The target is an alpha/beta hydrolase from Nocardia.

Target sequence: MLALAAATSYTGADDRPDFAAPIYPPTWHEYRVPADAPPLFLCFAAEDPGDGVLEGNLALHRAWRAADAPVELHAYERGGHGFAERAMGLPCDTWMDRYLDWVRMHGF

Starting nanobody, numbered sequentially along the chain: QVQLVESGGGLVQPGGSLRLSCAASGITSNLPIMGWYRQAPGKQRELVARSIFGRLTKYADSVKGRFTISRDNDKSTVYLQMNSLKPEDTAVYYCNIQPFDSSTGIFESSWGQGTQVTVSS

Computed backbone of the complex, before any changes:
Amino acid sequence: MLALAAATSYTGADDRPDFAAPIYPPTWHEYRVPADAPPLFLCFAAEDPGDGVLEGNLALHRAWRAADAPVELHAYERGGHGFAERAMGLPCDTWMDRYLDWVRMHGF
Amino acid sequence: QVQLVESGGGLVQPGGSLRLSCAASGITSNLPIMGWYRQAPGKQRELVARSIFGRLTKYADSVKGRFTISRDNDKSTVYLQMNSLKPEDTAVYYCNIQPFDSSTGIFESSWGQGTQVTVSS
């Protein structure tokens, strides 16, 4: 939540993050996307049992796109909540590779 | 609660070297994002070096080839080796560490209080 909050509520260049990468963030509230919003990376599992995780992440991606701000989304079918530091034998195990590919693409 | 203790700053002549250390405590996971920033008087804080998952490293153009970020594999300690120092490198240097909480999916940013580096002839 802090990474996402920092991406939407900064006051100037000193507190604007270079990029934001919340992983399966549990979000239900509406964010106002700044005109110069930093690049955003999202990933989650569609079966995440967390209330609002699926809909919230889709809404975040849509909001960033509507603001014409850079955003990448990976929606894995399976993995539940908290897959980031576990080897599950599923496609979501590769999320870190996708994150690093994105970082390289931007030059972060 | 993550606590960061920075050390290694000081006064050095141009061309000299310093090694900054940042010891992190209160971290129960790997250190996925680690970095050093600096702020000179009257200027905005700027990135000096960032390491992500130990697999990707970024340096500011002004320090490439002179500075090296690294970590101790056995400890939660981050280093910045600064060689061929110039007066323009004079600043307060801040450690930034972003441990990952897999239950919340958050990279929670923590900052040190800073250590002064002064390069003067």

All structures here, and every gain, loss or lack of change in binding, were computed rather than measured.

## Mutant 1: positions 50, 58, 102 and 107

Arg50His, Lys58Ile, Ser102Leu and Phe107Leu together were predicted to diminish binding sharply against the starting nanobody, which remained the reference. In the binder's CDR2, Arg50 had formed a salt bridge with target Asp18, and Lys58 had hydrogen-bonded to the backbone of target Gly107. Losing these long cationic side chains may have mattered, but the mutant could not be placed reliably.

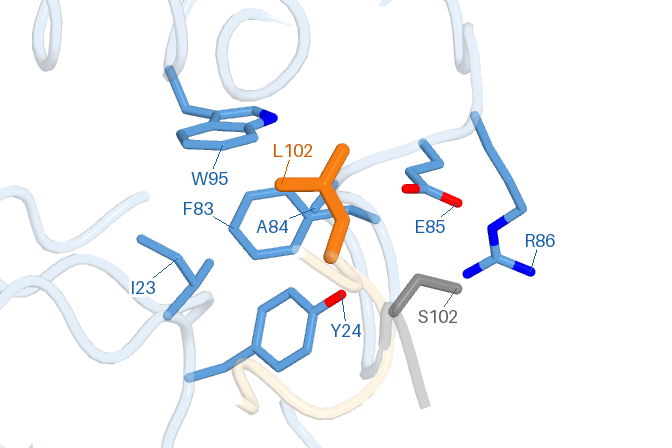
Ser102Leu overlaid on the reference pose, with the old side chain gray, the new one orange, and target residues including Tyr24 and Glu85 blue. The close-ups each come from a single predicted structure, whose polar contacts are dashed; a bond that most other predictions lack is treated as absent in the text.

## Mutant 2: position 106

Ile106Leu left predicted binding about the same and was not kept. In CDR3, isoleucine had only grazed target Leu2, whereas leucine rested against target Pro22, a new nonpolar contact that brought no evident benefit.

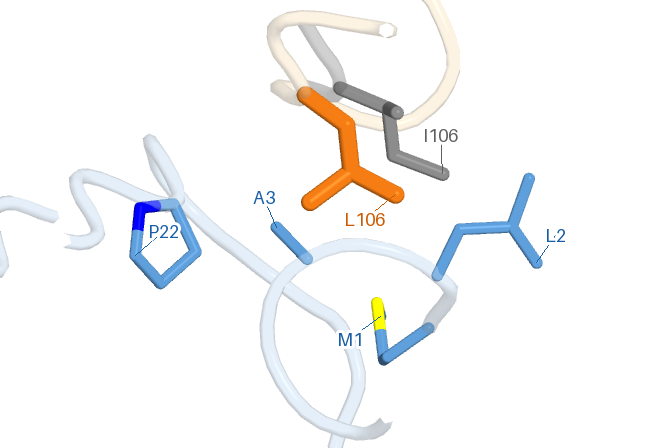
Ile106Leu beside target Met1, Leu2, Ala3 and Pro22.

## Mutant 3: positions 55, 100, 106 and 107

With Arg55Ile, Phe100Asp, Ile106Arg and Phe107Tyr, the nanobody was expected to be a much weaker binder. Its CDR3 Phe100 had lain against target Ile23, Ala84 and Glu85, where aspartate would put a negative charge beside nonpolar groups and another acid. That is only one possible cause, given the accompanying edits and an uncertain pose.

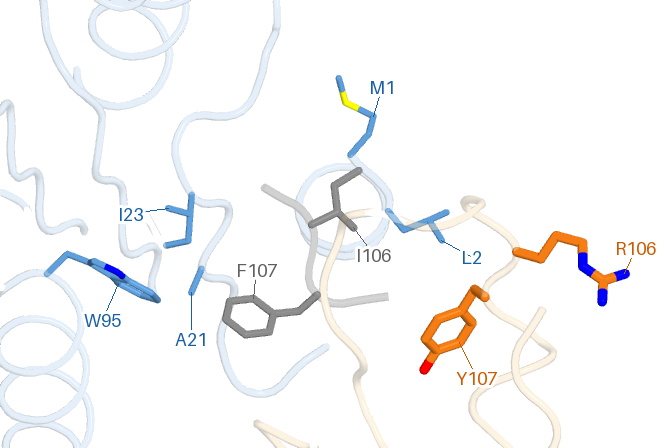
Phe107Tyr and Ile106Arg overlaid on the reference pose, near target Leu2, Ala21, Ile23 and Trp95.

## Mutant 4: positions 29, 53, 56 and 102

Combining Ser29His, Phe53Ala, Leu56Asp and Ser102Gln was predicted to diminish binding greatly. Binder Phe53 and Leu56 had covered a largely hydrophobic helical surface, including target Met96, Tyr99, Leu100 and Val103. Shrinking one and charging the other plausibly spoiled that coverage, although no dependable structure emerged.

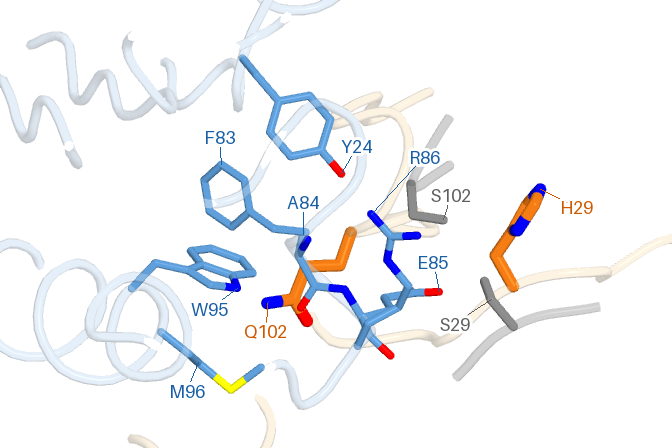
Ser102Gln and Ser29His overlaid on the reference pose, with target Tyr24, Glu85, Trp95 and Met96.

## Mutant 5: positions 33, 53, 58 and 105

Ile33Gly, Phe53Met, Lys58Glu and Gly105Ala were expected to make a weaker binder. The set removed the binder's Phe53 ring from the target helix and reversed the charge of Lys58, which had hydrogen-bonded to the backbone of target Gly107. Glutamate cannot replace lysine as a donor, but the unresolved pose left the cause open.

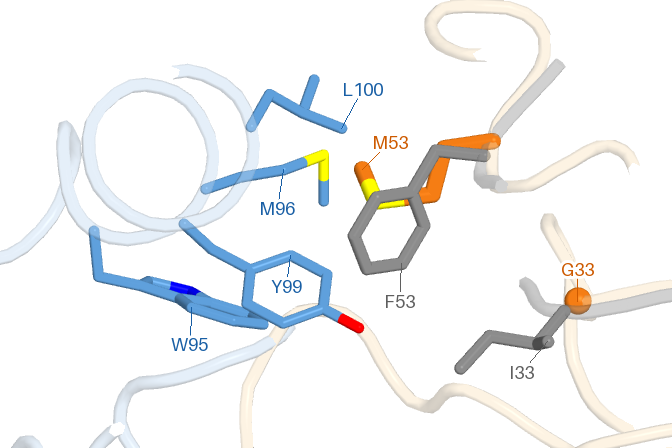
Phe53Met and Ile33Gly overlaid on the reference pose, near target Trp95, Met96, Tyr99 and Leu100.

## Mutant 6: position 100

Phe100His made little difference to predicted binding, so the reference stood. Phenylalanine had packed against target Ile23, Ala84 and Glu85, while histidine only brushed Ile23 and Trp95. The nanobody shifted, losing backbone hydrogen bonds to target His81 and Ile23. The contacts do not explain why this cost so little.

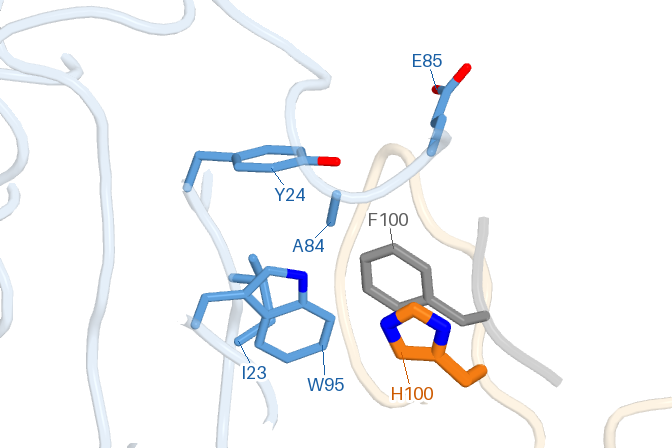
Phe100His among target Ile23, Tyr24, Ala84, Glu85 and Trp95.

## Mutant 7: positions 58, 100, 102 and 106

The mutant carrying Lys58Met, Phe100Ser, Ser102Asp and Ile106Val was expected to be a weaker binder. It gave up the lysine that bonded to target Gly107 and the ring that met target Ile23, and put an acid where serine had touched target Glu85. Any of these could have contributed, and its placement was unreliable.

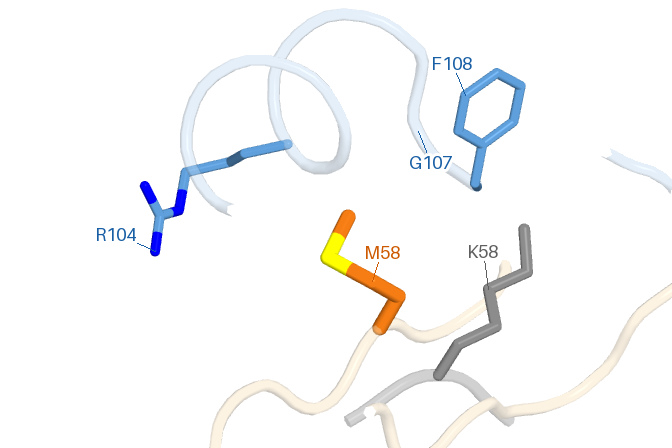
Lys58Met near target Arg104, Gly107 and Phe108.

## Mutant 8: position 53

After Phe53Ile, predicted binding was essentially unchanged, and phenylalanine stayed. Isoleucine still reached target Met96 and Leu100 but no longer packed against Tyr99, while binder Phe100 picked up target Trp95. A branched hydrophobic side chain therefore seemed adequate at this CDR2 position.

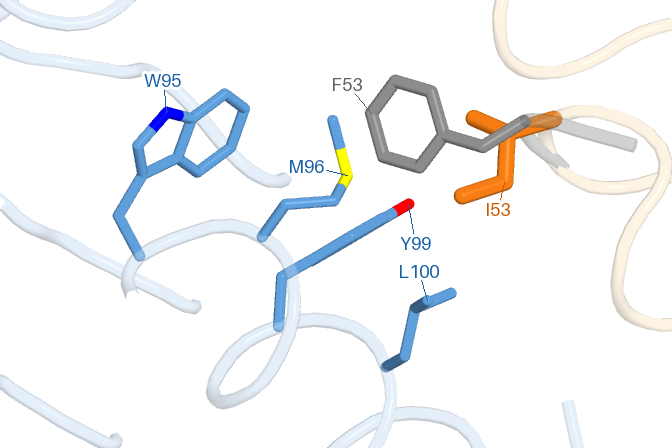
Phe53Ile beside target Trp95, Met96, Tyr99 and Leu100.

## Mutant 9: position 55

Arg55Pro was predicted to diminish binding. This CDR2 arginine had paired with target Asp97 and leaned on Leu100, though it also lay near the target's like-charged Arg104. Proline removes the charge, restricts the backbone and lacks an amide hydrogen, so it may have distorted the loop. The model was too uncertain to tell.

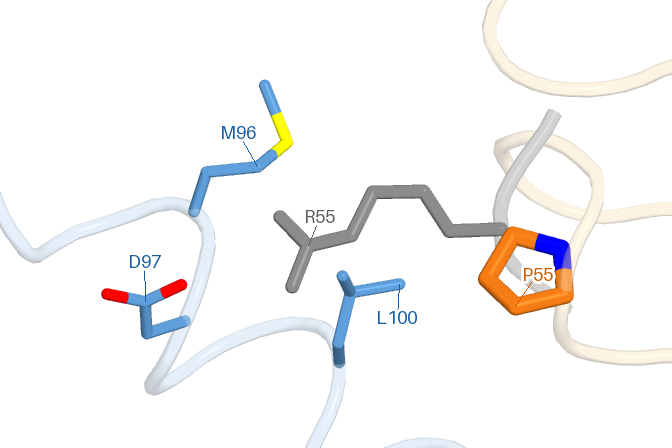
Arg55Pro near target Met96, Asp97 and Leu100.

## Mutant 10: position 103

Ser103Thr was predicted to be neutral and was not adopted. Both residues hydrogen-bonded to target His81 through the CDR3 backbone, which probably made the extra methyl group unimportant.

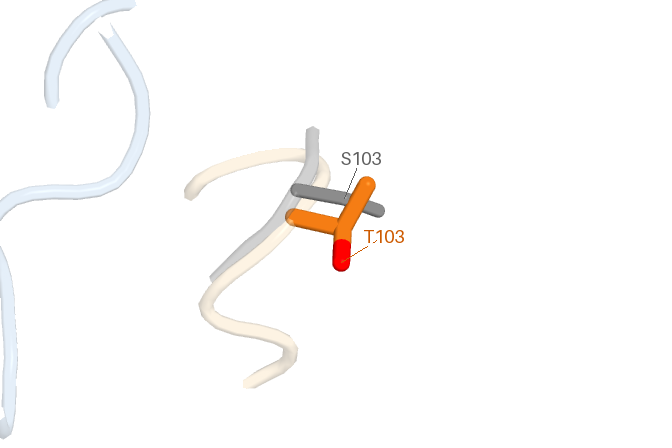
Ser103Thr, with no target residue close enough to draw.

## Mutant 11: position 102

With Ser102Arg, expected binding stayed level, and serine was retained. The CDR3 backbone kept its hydrogen bond to target Tyr24, while packing moved from target Glu85 to Ala84. The new positive charge sat near target Arg86, perhaps offsetting any benefit from the longer side chain.

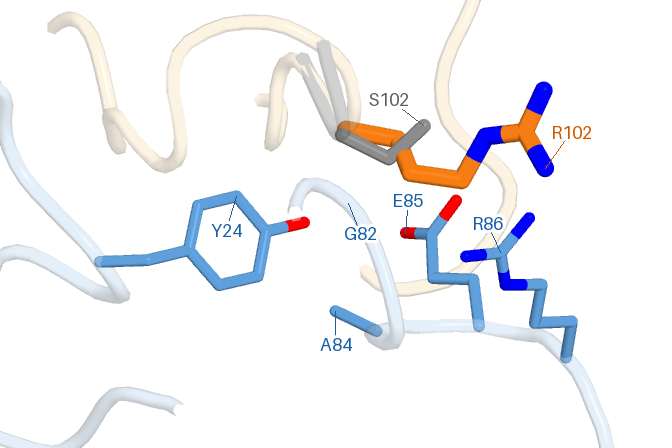
Ser102Arg with target Tyr24, Ala84, Glu85 and Arg86.

## Mutant 12: position 56

Leu56His was predicted to boost binding, and this mutant became the reference. In CDR2, leucine had contacted target Leu100, Val103 and Arg104. Histidine kept only Val103 of these but hydrogen-bonded to the backbone of target Phe108, and the backbone of binder Arg55 gained a bond to target Arg104. Where the target helix gives way to a loop, a ring able both to pack and to hydrogen-bond apparently fitted better than a purely nonpolar group.

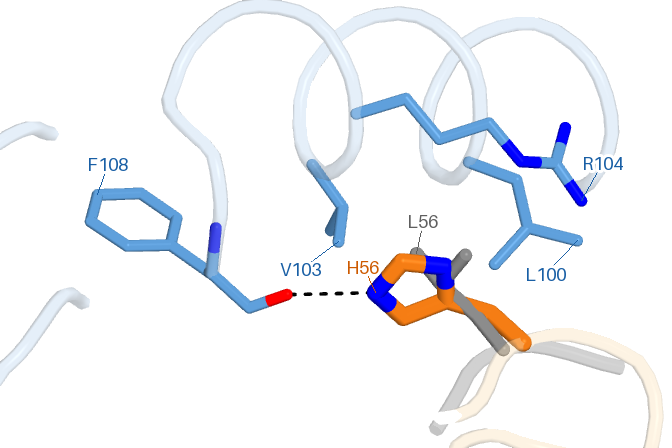
Leu56His beside target Leu100, Val103, Arg104 and Phe108.

## Mutant 13: position 55

On the His56 background, Arg55Ile had no appreciable predicted effect and was left behind. Isoleucine stayed against target Leu100 but lost the salt bridge to Asp97 and the backbone bond to Arg104. The salt bridge thus looked dispensable, suggesting that proline's earlier cost came from its backbone constraints.

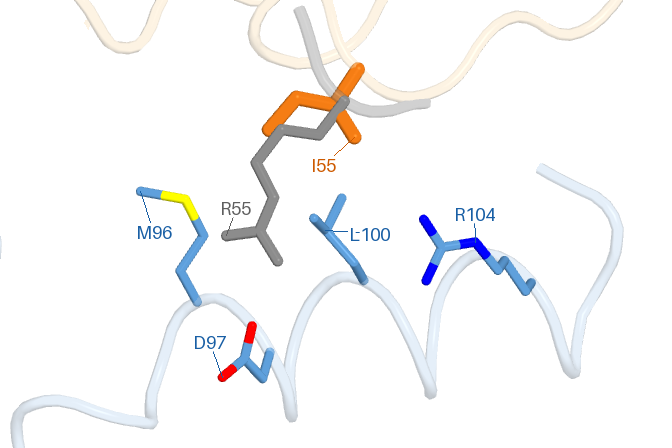
Arg55Ile near target Met96, Asp97, Leu100 and Arg104.

## Mutant 14: position 50

Arg50Ile was expected to give a far weaker binder. Arginine had formed a salt bridge with Asp18 in a target loop, which a short, uncharged side chain cannot reproduce, and no reliable pose remained. This single edit pointed to Arg50 as an anchor, and may partly explain the first mutant.

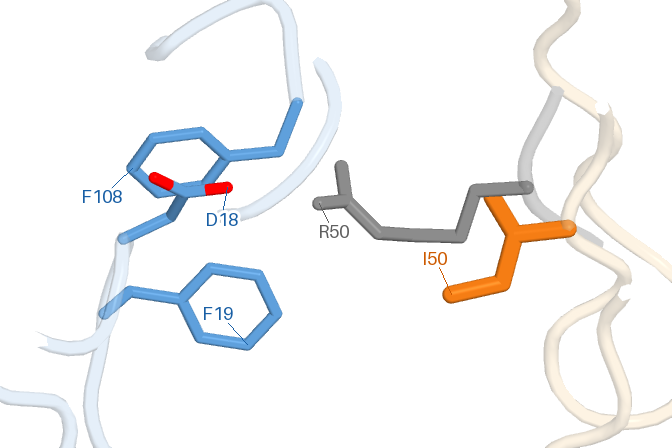
Arg50Ile with target Asp18, Phe19 and Phe108.

## Mutant 15: positions 31, 103, 106 and 107

Together, Leu31Thr, Ser103Arg, Ile106Ser and Phe107Met were predicted to boost binding, and all joined His56 in the reference. In CDR1, Thr31 gave up leucine's contact with target Met96. In CDR3, Arg103 preserved the backbone bond to target His81, Ser106 lost packing against target Ala3, and Met107 lay against target Ile23 where phenylalanine had met Ala21. Binder Ile52 also gained target Tyr99. The interface may have settled more comfortably, but no individual edit could be credited.

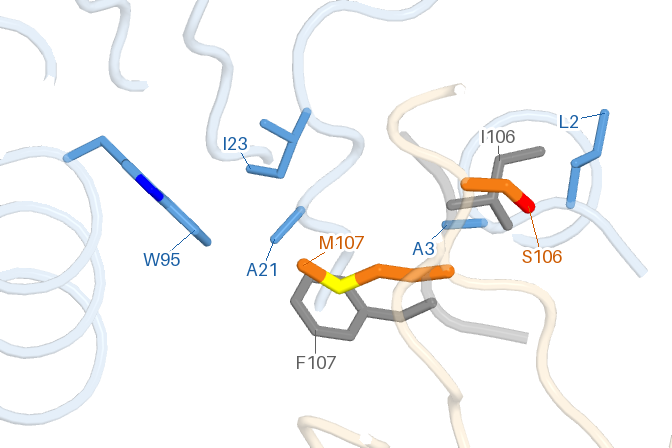
Phe107Met and Ile106Ser near target Leu2, Ala3, Ala21, Ile23 and Trp95.

## Mutant 16: position 32

The Pro32Ser mutant was expected to be a stronger binder and took over as the reference. Neither residue touched the target consistently, so contacts do not explain the gain. Releasing proline's constraint on CDR1 may have helped neighbouring residues settle.

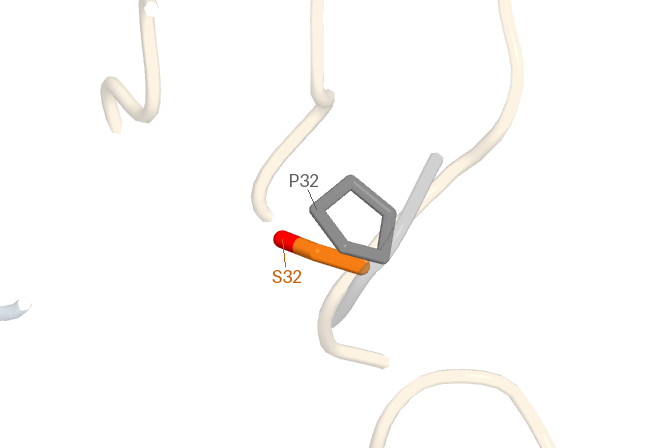
Pro32Ser, with no target residue within drawing distance.

## Mutant 17: positions 33, 53, 55 and 102

Ile33Leu, Phe53Trp, Arg55Ala and Ser102Tyr were jointly predicted to diminish binding. On the binder, Leu33 loosened the contact with target Phe19, Trp53 lost target Trp95, and Tyr102 lost target Ala84. Ala55 retained its backbone bond to target Arg104 but gave up target Met96, Asp97 and Leu100. This widespread thinning of contacts probably outweighed a new one between binder Glu108 and target Met1.

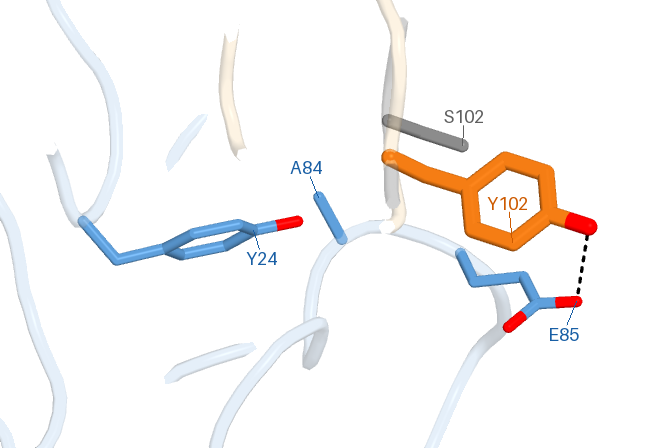
Ser102Tyr beside target Tyr24, Ala84 and Glu85.

## Mutant 18: position 100

Phe100Lys was predicted to diminish binding severely. Phenylalanine had nestled among target Ile23, Ala84 and Trp95, whereas lysine merely skimmed Ala84, Glu85 and Trp95, forming no salt bridge. Binder Ser102 also lost its backbone bond to target Tyr24. Since histidine was tolerated earlier, this mostly nonpolar site seemed to accept a compact ring better than a flexible, charged chain.

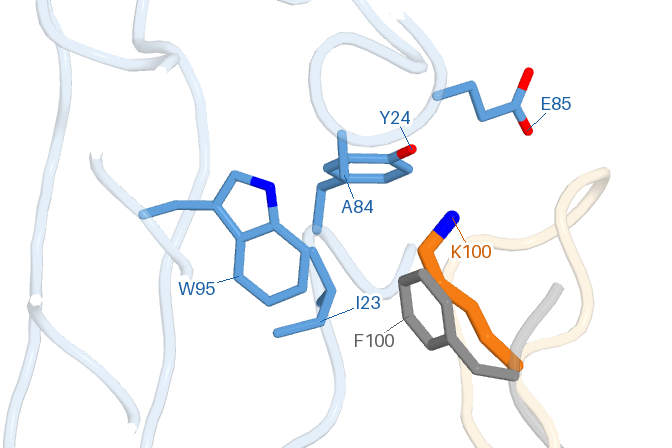
Phe100Lys among target Ile23, Tyr24, Ala84, Glu85 and Trp95.

## Mutant 19: positions 56, 100, 102 and 105

His56Phe, Phe100Tyr, Ser102Gly and Gly105Leu were expected to yield a much weaker binder. Phenylalanine cannot make histidine's side-chain bond to target Phe108, tyrosine adds a hydroxyl at a largely nonpolar site, and adding one glycine while removing another could reshape CDR3. Without a trustworthy pose, these remained possibilities.

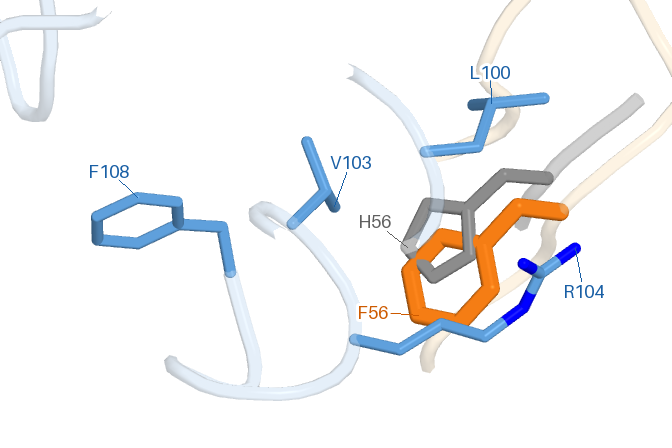
His56Phe near target Leu100, Val103, Arg104 and Phe108.

## The best design and what the target favors

The best design was mutant 16, carrying Leu31Thr, Pro32Ser, Leu56His, Ser103Arg, Ile106Ser and Phe107Met. It was expected to be a far stronger binder than the starting nanobody, with moderate confidence in the modelled interface.

Final sequence: QVQLVESGGGLVQPGGSLRLSCAASGITSNTSIMGWYRQAPGKQRELVARSIFGRHTKYADSVKGRFTISRDNDKSTVYLQMNSLKPEDTAVYYCNIQPFDSRTGSMESSWGQGTQVTVSS

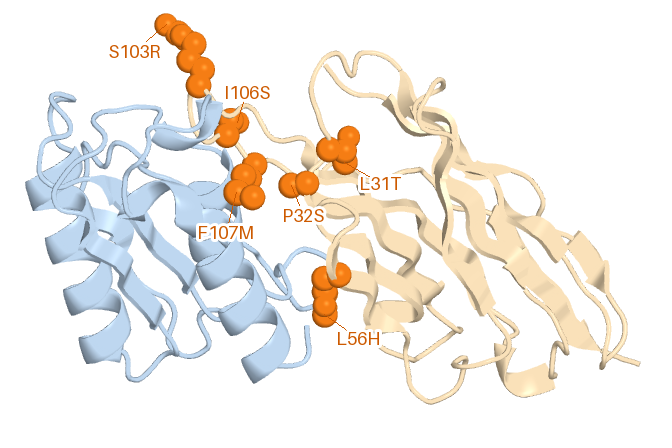
The whole final complex, with the target pale blue, the binder pale orange and side chains that differ from the start as orange spheres.

In the binder's CDR2, the predictions favored Arg50 against target Asp18, hydrophobic residues at 52 and 53 against the target helix from Trp95 to Val103, and hydrogen-bonding side chains, His56 and Lys58, facing the backbone of target Phe108 and Gly107. In CDR3, they favored phenylalanine or histidine at 100, near target Ile23 and Trp95. Binder positions 102 and 103 bonded through their backbones and tolerated some variation, while serine was preferred to proline at 32.

The clearest things to avoid were losing Arg50, proline at 55 and lysine at 100. Changing several of the main contact residues at once also consistently diminished predicted binding.